Scientist: The target is a TetR family transcriptional regulator C-terminal domain-containing protein from Streptosporangiales: MPVAEVAELAARLVHAELREDRRRTLARYELALEATRRPELRALYDARGRHFRRTAVALLAAAGSNDPERHGDRLVAFAEGLMFYALAGAGAEPGLDDLRTAVRDFLNGVLR

The starting binder is a nanobody, numbered sequentially along its chain: EVQLVESGGGLVQAGGSLRLSCVASGIDIEDNILAWYRQPPGNERDWVATIFDTVTVYADSVKGRFTVSRDNAKNTLYLQMNSLEPEDTATYYCWDLMEKIWGQGTLVTVSS

This is the structural model for those sequences.
């Protein structure tokens, strides 16, 4: 699968999360913070995180990564950073073209 | 056990249409990253399209002619192929990016 198309898919998934699942994403961040203090919530948060990670690892493998586990983990961290900055931080909400550029730059950086 | 079974291949004249099916078992297709690939005679498998959640991405060579859809109730992935060209002649495969499982393939032959 071409790197550009992996970038397109990932960018559109993040964009949909920002627009259509905003409330769910904010609730997930609240759960993340509580899970650091309340061990009984850890399993619930980790289950959701495993799905995000599996998705990212599969996309990096499809893009031809030589270390899809490591690169997938970094993609999750990058995407979460973009979303947190837009939803809770000081950043403006990115448009789809901005997300395409950001994800492409990330993939070109890790896949070289 | 996870299985993907393609069907609907056959002989069609250039300009014609064909719909391929991929029936999945052992997984829910709505929770997986699924793709169509094709292998032209004597060549390597080429990426055609990938679907995850609400997002589908296509190879440039098929954009506007091919459409991916799914029926979650039937656990079935579809590839609608329109305006077929002789260059579309290939064995078409369904692929699960997460489970790393191929179907057996279905042959499409486009005559001029």
């Amino acid at each position: 699968m071409p790197v550009a198309e992996v970038a397109e898919l990932a960018a559109r998934l993040v964009h949909a999360e920002l627009r259509e699942d905003r409330r769910r994403t904010l609730a997930r961040y609240e759960l993340a913070l509580e899970a650091t203090r309340r061990p009984e919530l850890r399993a619930l948060y980790d289950a959701r995180g495993r799905h995000f990670r599996r998705t990212a690892v599969a996309l990096l493998a499809a893009a031809g990564s030589n270390d899809p586990e490591r690169h997938g983990d970094r993609l999750v961290a990058f995407a979460e950073g973009l979303m947190f900055y837009a939803l809770a931080g000081a950043g403006a909400e990115p448009g789809l073209d901005d997300l395409r550029t950001a994800v492409r730059d990330f993939l070109n950086g890790v896949l070289r | 056990e996870v299985q993907l079974v393609e069907s609907g291949g056959g002989l069609v004249q250039a300009g014609g249409s064909l719909r391929l099916s991929c029936v999945a078992s052992g997984i829910d297709i709505e929770d997986n990253i699924l793709a169509w690939y094709r292998q032209p005679p004597g060549n390597e498998r080429d990426w055609v399209a990938t679907i995850f959640d609400t997002v589908t991405v296509y190879a440039d060579s098929v954009k506007g002619r091919f459409t991916v859809s799914r029926d979650n109730a039937k656990n079935t992935l579809y590839l609608q192929m329109n305006s077929l060209e002789p260059e579309d002649t290939a064995t078409y495969y369904c692929w699960d990016l997460m489970e790393k499982i191929w179907g057996q393939g279905t042959l499409v032959t486009v005559s001029s």

Colleague: All the structures and changes in binding here are predictions, not measurements.

Scientist: Is the binder's F52D variant stronger?

Colleague: No, it's predicted to be far weaker. Binder F52, in CDR2, rests against target L13 and T55, and with aspartate there the model finds no convincing complex. Trading an aromatic ring for a short, charged group probably removes important hydrophobic packing.

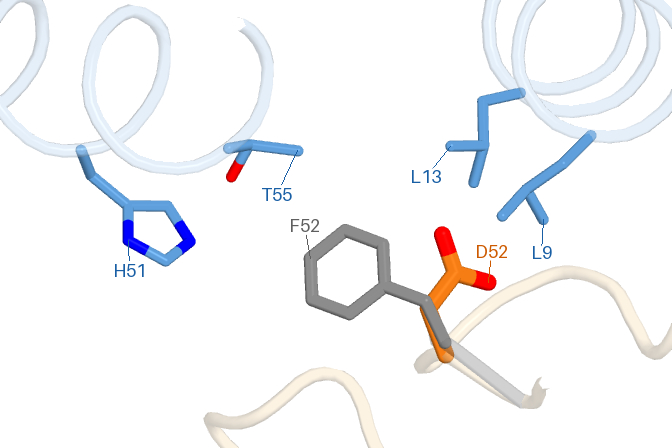
F52D laid onto the earlier pose, with the old side chain gray, the new one orange, and target L9, L13, H51 and T55 blue. Only one of the repeated predictions is pictured each time, with dashes for its possible hydrogen bonds; the text goes by what most predictions agree on, which may be fewer bonds.

Scientist: Give a verdict on Y58R with E99Y: tighter, looser, or the same?

Colleague: Much looser, by prediction. Binder Y58 in CDR2 only grazes target E5, while E99 in CDR3 forms a salt bridge with target R54. The candidate can't be placed reliably. Losing that charge pair is a plausible cause, but the mutations come together.

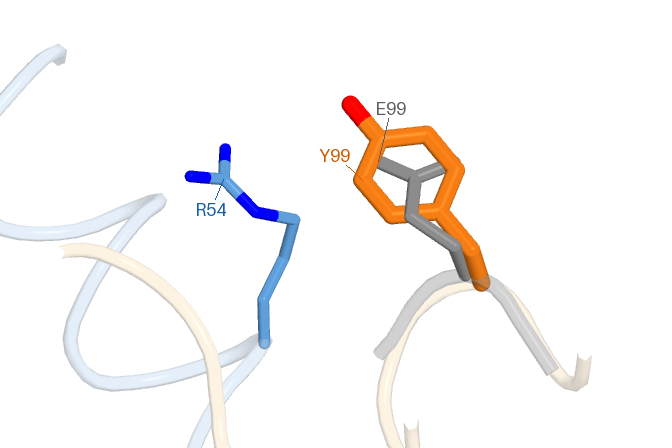
E99Y beside target R54.

Scientist: If L97A were the only difference from the best design so far, would binding stay the same?

Colleague: No, it's expected to decrease. Binder L97 in CDR3 sits against target A62, whereas alanine just brushes target A58. Binder M98 gains a backbone hydrogen bond to target R54, which apparently doesn't repay the lost nonpolar contact.

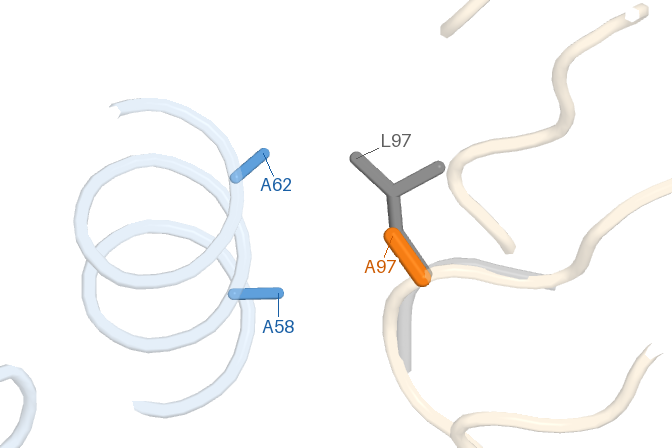
L97A with target A58 and A62.

Scientist: Does V57K hurt or help?

Colleague: It hurts predicted binding badly. Binder V57 in CDR2 lies against target E8 and L9. Lysine might seem a good partner for the glutamate, but no dependable binding mode emerges. I suspect that covering the leucine with a compact, nonpolar group matters more.

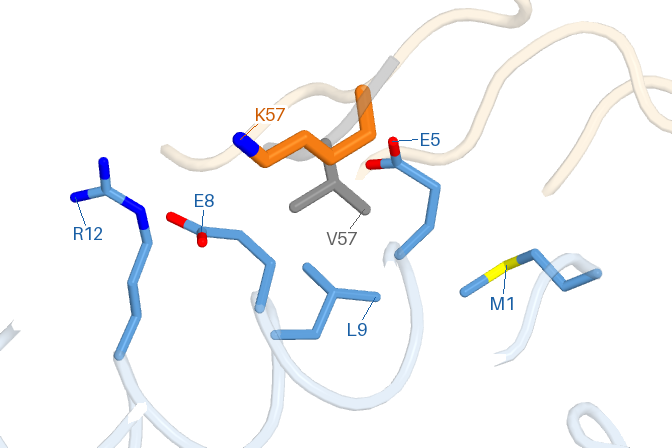
V57K with target E5, E8, L9 and R12.

Scientist: Does T50Y make a stronger binder?

Colleague: No, a far weaker one in the model. Binder T50 in CDR2 touches target M1, and the tyrosine candidate has no well-defined docking position. The ring may be too large for the space threonine occupies.

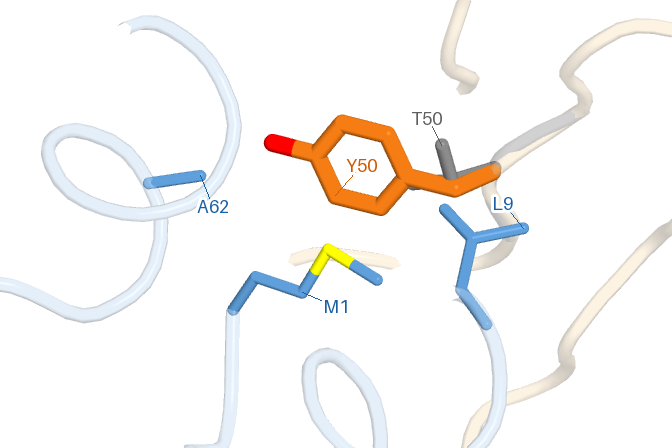
T50Y laid onto the earlier pose, with target M1, L9 and A62.

Scientist: What's the verdict on V55I with M98Y?

Colleague: Far looser, as computed. Binder V55 in CDR2 contacts target L9, R12 and L13, and M98 in CDR3 meets target T55. Both side chains grow, and the complex becomes uncertain. A rigid ring may fit less easily than flexible methionine, though this pair can't assign blame.

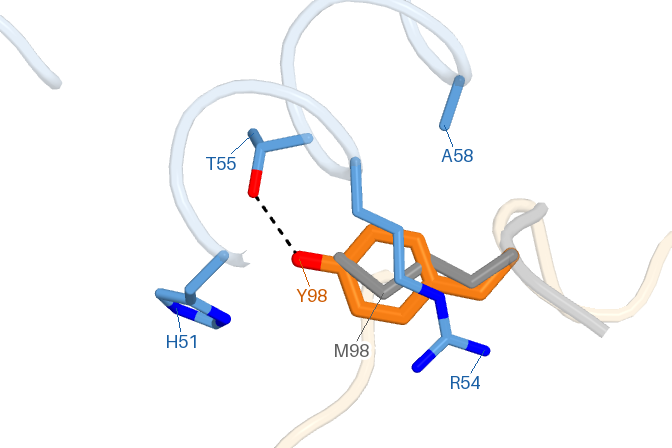
M98Y with target H51, R54, T55 and A58.

Scientist: With I33K alone, would binding remain the same?

Colleague: No, it's predicted to fall sharply. Binder I33 in CDR1 covers target T55 and L59, and the lysine version finds no trustworthy fit. Burying a charge against that leucine would probably be costly.

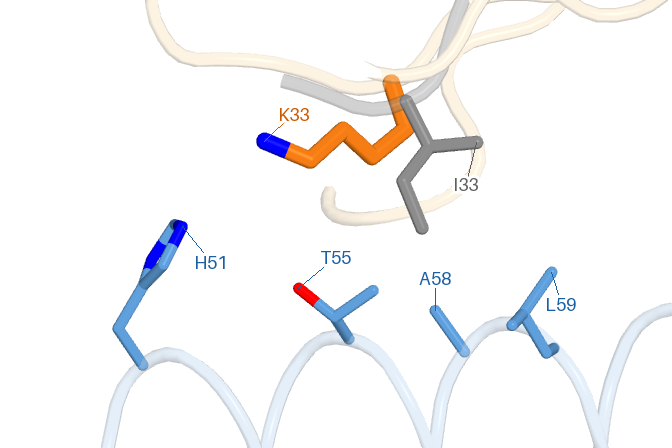
I33K with target H51, T55, A58 and L59.

Scientist: Say whether I33R with T50L hurts or helps.

Colleague: The pair hurts greatly in the prediction. Arginine puts a charge where the binder meets target T55 and L59, and leucine adds bulk beside target M1. With no credible structure, I can only infer that either might disrupt the fit.

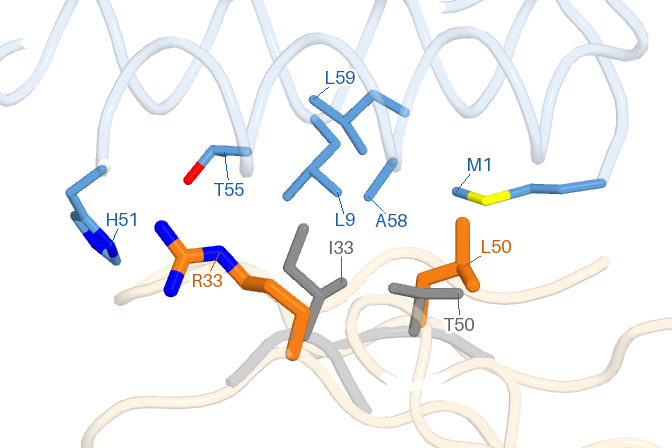
I33R and T50L laid onto the earlier pose, with target M1, L9, T55 and L59.

Scientist: Is the candidate with F52G and D53N stronger?

Colleague: No, it's modelled as much weaker. Glycine deletes the binder's ring against target L13 and T55, while asparagine neutralizes a CDR2 neighbour that hardly reaches that leucine. The binder's placement is unresolved. Given F52D, the missing ring is the likelier cause.

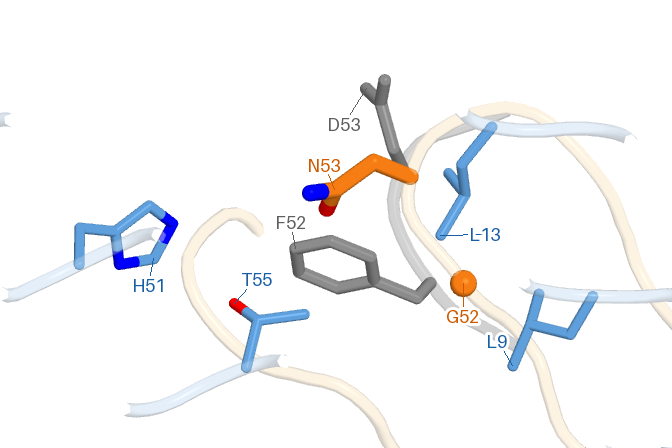
F52G and D53N laid onto the earlier pose, with target L9, L13, H51 and T55.

Scientist: F52Q with V57E: tighter, looser, or the same?

Colleague: Predicted binding is far looser, and no clear complex forms in the model. Glutamine replaces the ring on target L13 and T55 with a polar group, and glutamate brings negative charge toward target E8 and L9. Either could be damaging. The starting design remains the best design so far.

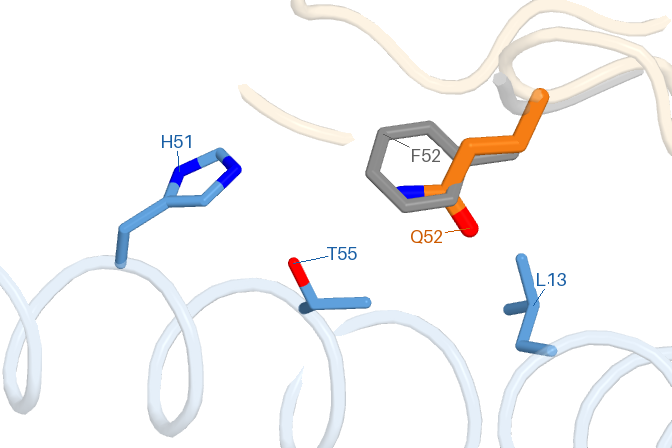
F52Q laid onto the earlier pose, with target L13, H51 and T55.

Scientist: If V55I and Y58R were the only differences, would binding be unchanged?

Colleague: No, it's predicted to increase, and both carry forward. Binder I55 keeps valine's contacts with target L9, R12 and L13, and binder R58 only skims target E5, as tyrosine does. The contacts therefore don't explain the gain, though fuller packing or charge attraction could contribute. Each mutation also appears in an earlier losing pair, which shifts suspicion toward their partners there, M98Y and E99Y.

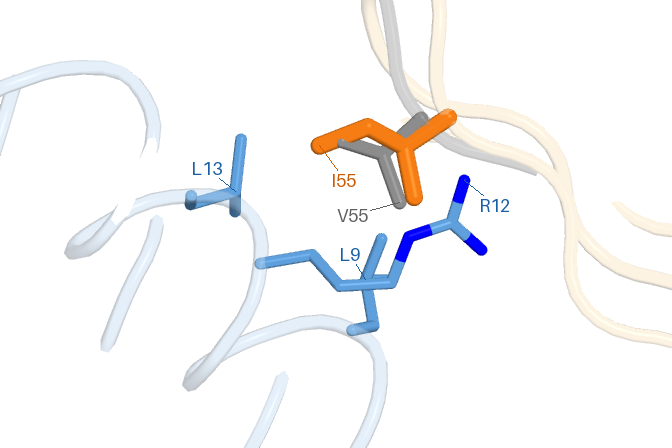
V55I with target L9, R12 and L13.

Scientist: Do D31E and I33Q together help or hurt?

Colleague: They hurt severely, according to the model. In the binder's CDR1, D31 scarcely meets target R54, while I33 rests on target L59. The candidate has no reliable placement. Since D31E keeps its charge, I'd suspect the polar glutamine facing leucine, though it isn't isolated.

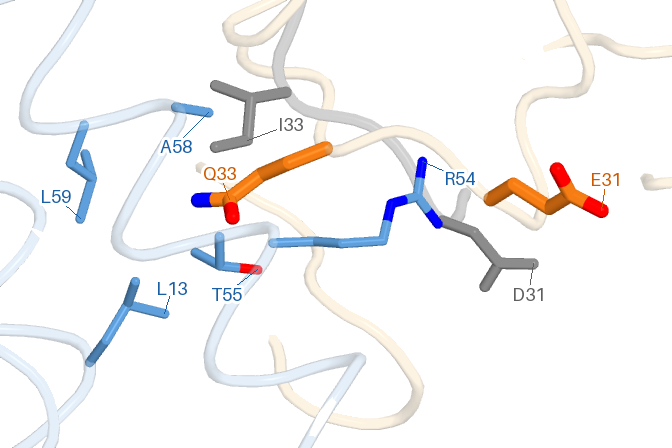
D31E and I33Q with target R54, T55, A58 and L59.

Scientist: Is the L97K variant a stronger binder?

Colleague: No, it's expected to be far weaker. Binder L97 still lies against target A62, and with lysine the model can't settle on an arrangement. Taken with L97A, this suggests the spot prefers a fairly large nonpolar group and tolerates positive charge poorly.

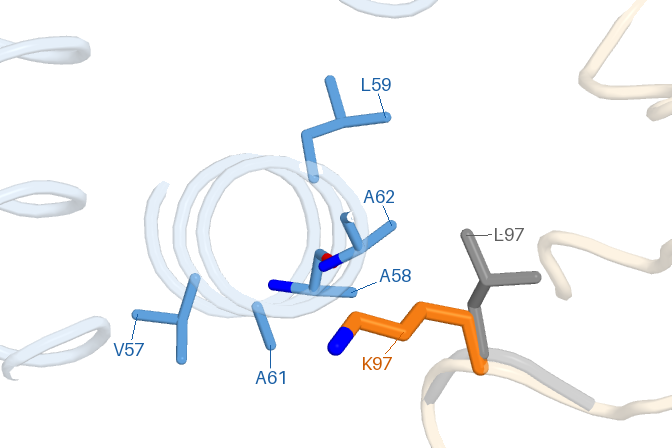
L97K laid onto the earlier pose, with target A58, L59, A61 and A62.

Scientist: Give me a verdict on T54R.

Colleague: Tighter, by prediction. Binder T54 in CDR2 has no consistent contact with the target, but arginine reaches target D21 and forms a salt bridge. Here the long, charged side chain seems to gain a partner without sacrificing any packing. T54R joins V55I and Y58R in the best design so far.

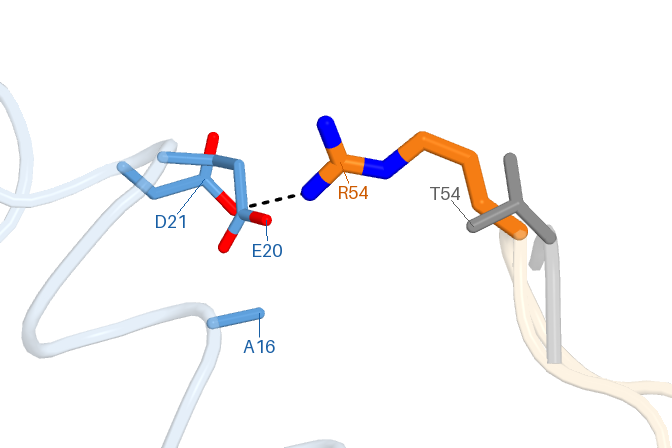
T54R with target A16, E20 and D21.

Scientist: Would binding stay the same with D53I and I55S?

Colleague: No, computed binding drops steeply. D53I removes a negative charge near target D21, and the isoleucine meets target R54. But serine gives up binder I55's packing against target L9, R12 and L13, keeping only a faint touch on the last.

The whole binder shifts. Its framework W47 leaves target M1, P2 and E5 for target R12, which binder V57 also picks up, and binder R54 meets target H51. Lost packing at position 55 may outweigh any relief from repulsion, though either mutation could drive the move.

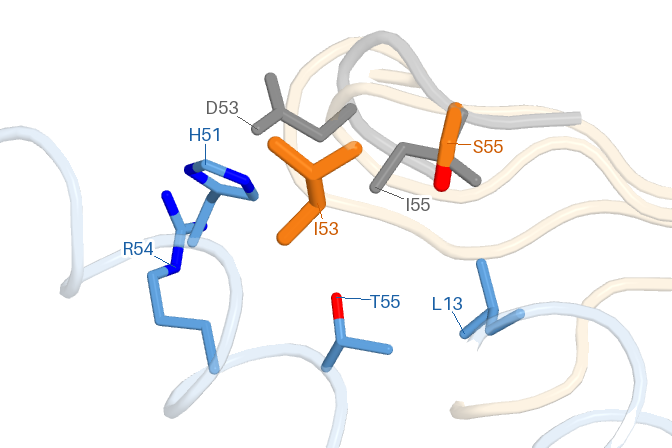
D53I and I55S, with the old binder laid onto the new pose, beside target L13, H51, R54 and T55.

Scientist: Does I55T with V57I hurt or help?

Colleague: It hurts a great deal in the prediction. Binder T55 keeps target L9 and R12 but loses L13, while binder I57 keeps target L9 and exchanges E8 for E5. A smaller, more polar residue at 55 may leave the leucine uncovered, but these modest changes only partly explain so large a drop.

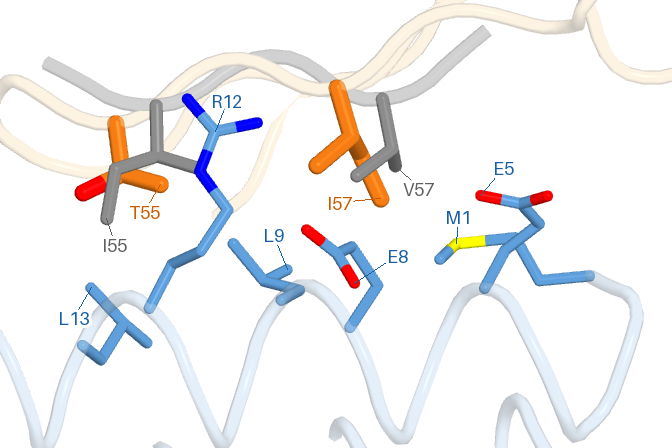
I55T and V57I with target E5, E8, L9, R12 and L13.

Scientist: Is the candidate carrying I33M and I55F stronger?

Colleague: Yes, it's predicted to be stronger, and it becomes the best design so far. Binder M33 keeps target L59 and trades T55 for A58. Binder F55 holds target R12 and L13 while exchanging L9 for A16, farther along the helix.

Elsewhere, binder N32 gains a hydrogen bond to target R54 and binder V57 adds target E5, although binder L97 loosens from target A62. Both new side chains stay hydrophobic while reaching farther, which may suit these helical surfaces, but neither earns the credit alone.

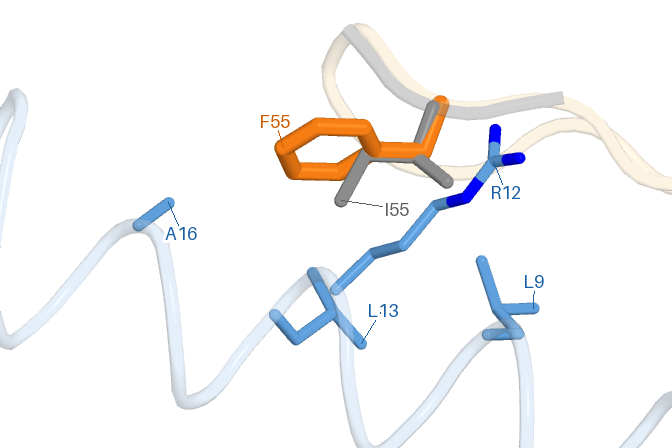
I55F with target L9, R12, L13 and A16.

Scientist: Tighter, looser, or the same for F55L with L97F?

Colleague: Looser, as modelled. Binder L55 keeps target R12 and L13 but retreats from A16 to L9. Binder F97 presses against target M1 and A62, where leucine only grazes A58 and A62. Meanwhile, binder V57 loses target E5 and L9, so new packing in one place may come at the expense of another.

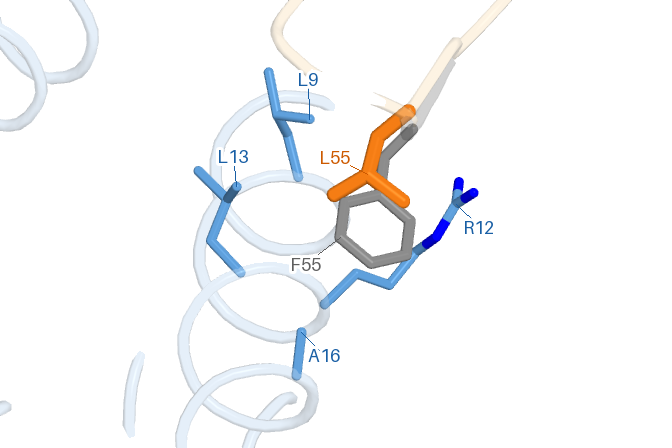
F55L with target L9, R12, L13 and A16.

Scientist: If only D31L and T50W changed, would binding hold steady?

Colleague: No, it's expected to decrease greatly. Binder D31 has only marginal contact with target R54, and binder T50 sits against target M1. The candidate gives no believable complex. Crowding by tryptophan would fit the results with tyrosine and leucine at 50, though D31L may contribute.

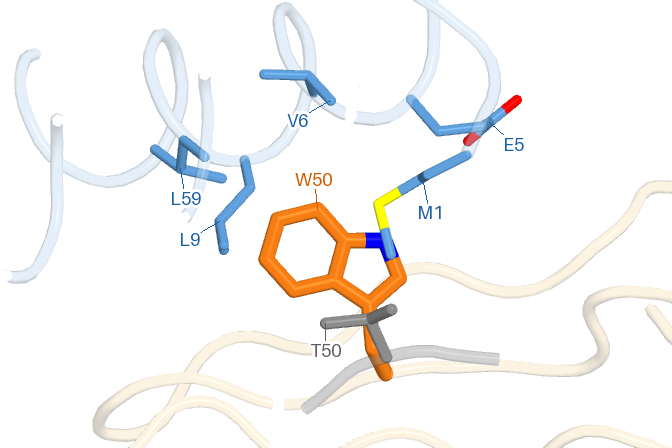
T50W with target M1, E5, V6, L9 and L59.

Scientist: Which design is best overall?

Colleague: The one with I33M, T54R, V55F and Y58R relative to the start. It's predicted to bind far better than the starting design, and its interface is modelled with confidence: EVQLVESGGGLVQAGGSLRLSCVASGIDIEDNMLAWYRQPPGNERDWVATIFDRFTVRADSVKGRFTVSRDNAKNTLYLQMNSLEPEDTATYYCWDLMEKIWGQGTLVTVSS

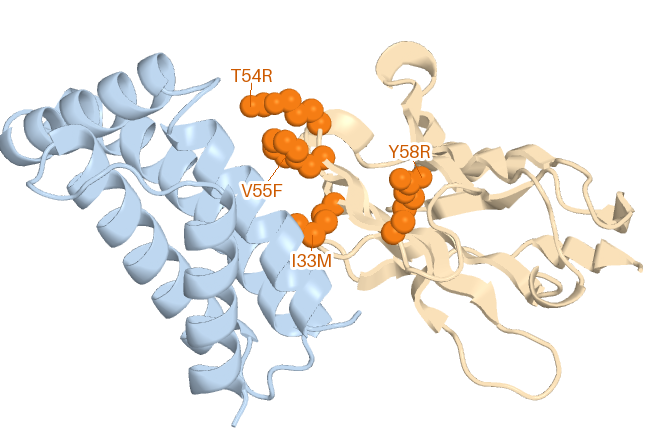
The whole final complex, with the target pale blue, the binder pale orange, and side chains that differ from the start as orange spheres.

Scientist: So what does this target want from a binder?

Colleague: The predictions favor hydrophobic side chains against its helices. That means binder F52 on target L13 and T55, a large nonpolar residue such as binder F55 on target R12, L13 and A16, and compact binder V57 beside target L9. Binder position 33 suits methionine or isoleucine against target L59. Leucine fares best among the residues tried at binder 97, though its final contact is light.

Around that core, they favor matched polar partners: binder R54 with target D21, and binder E99 and N32 with target R54. The best design also keeps binder W47 and T50 at the target's N-terminus, binder M98 on target R54 and T55, and binder T56's backbone hydrogen bond to target R12.

They argue against charged or polar replacements at binder 33, 52, 55, 57 and 97, and against bulk at 50, although some of that evidence comes from paired mutations. Added charge looks most useful where it reaches an opposite charge without displacing hydrophobic packing.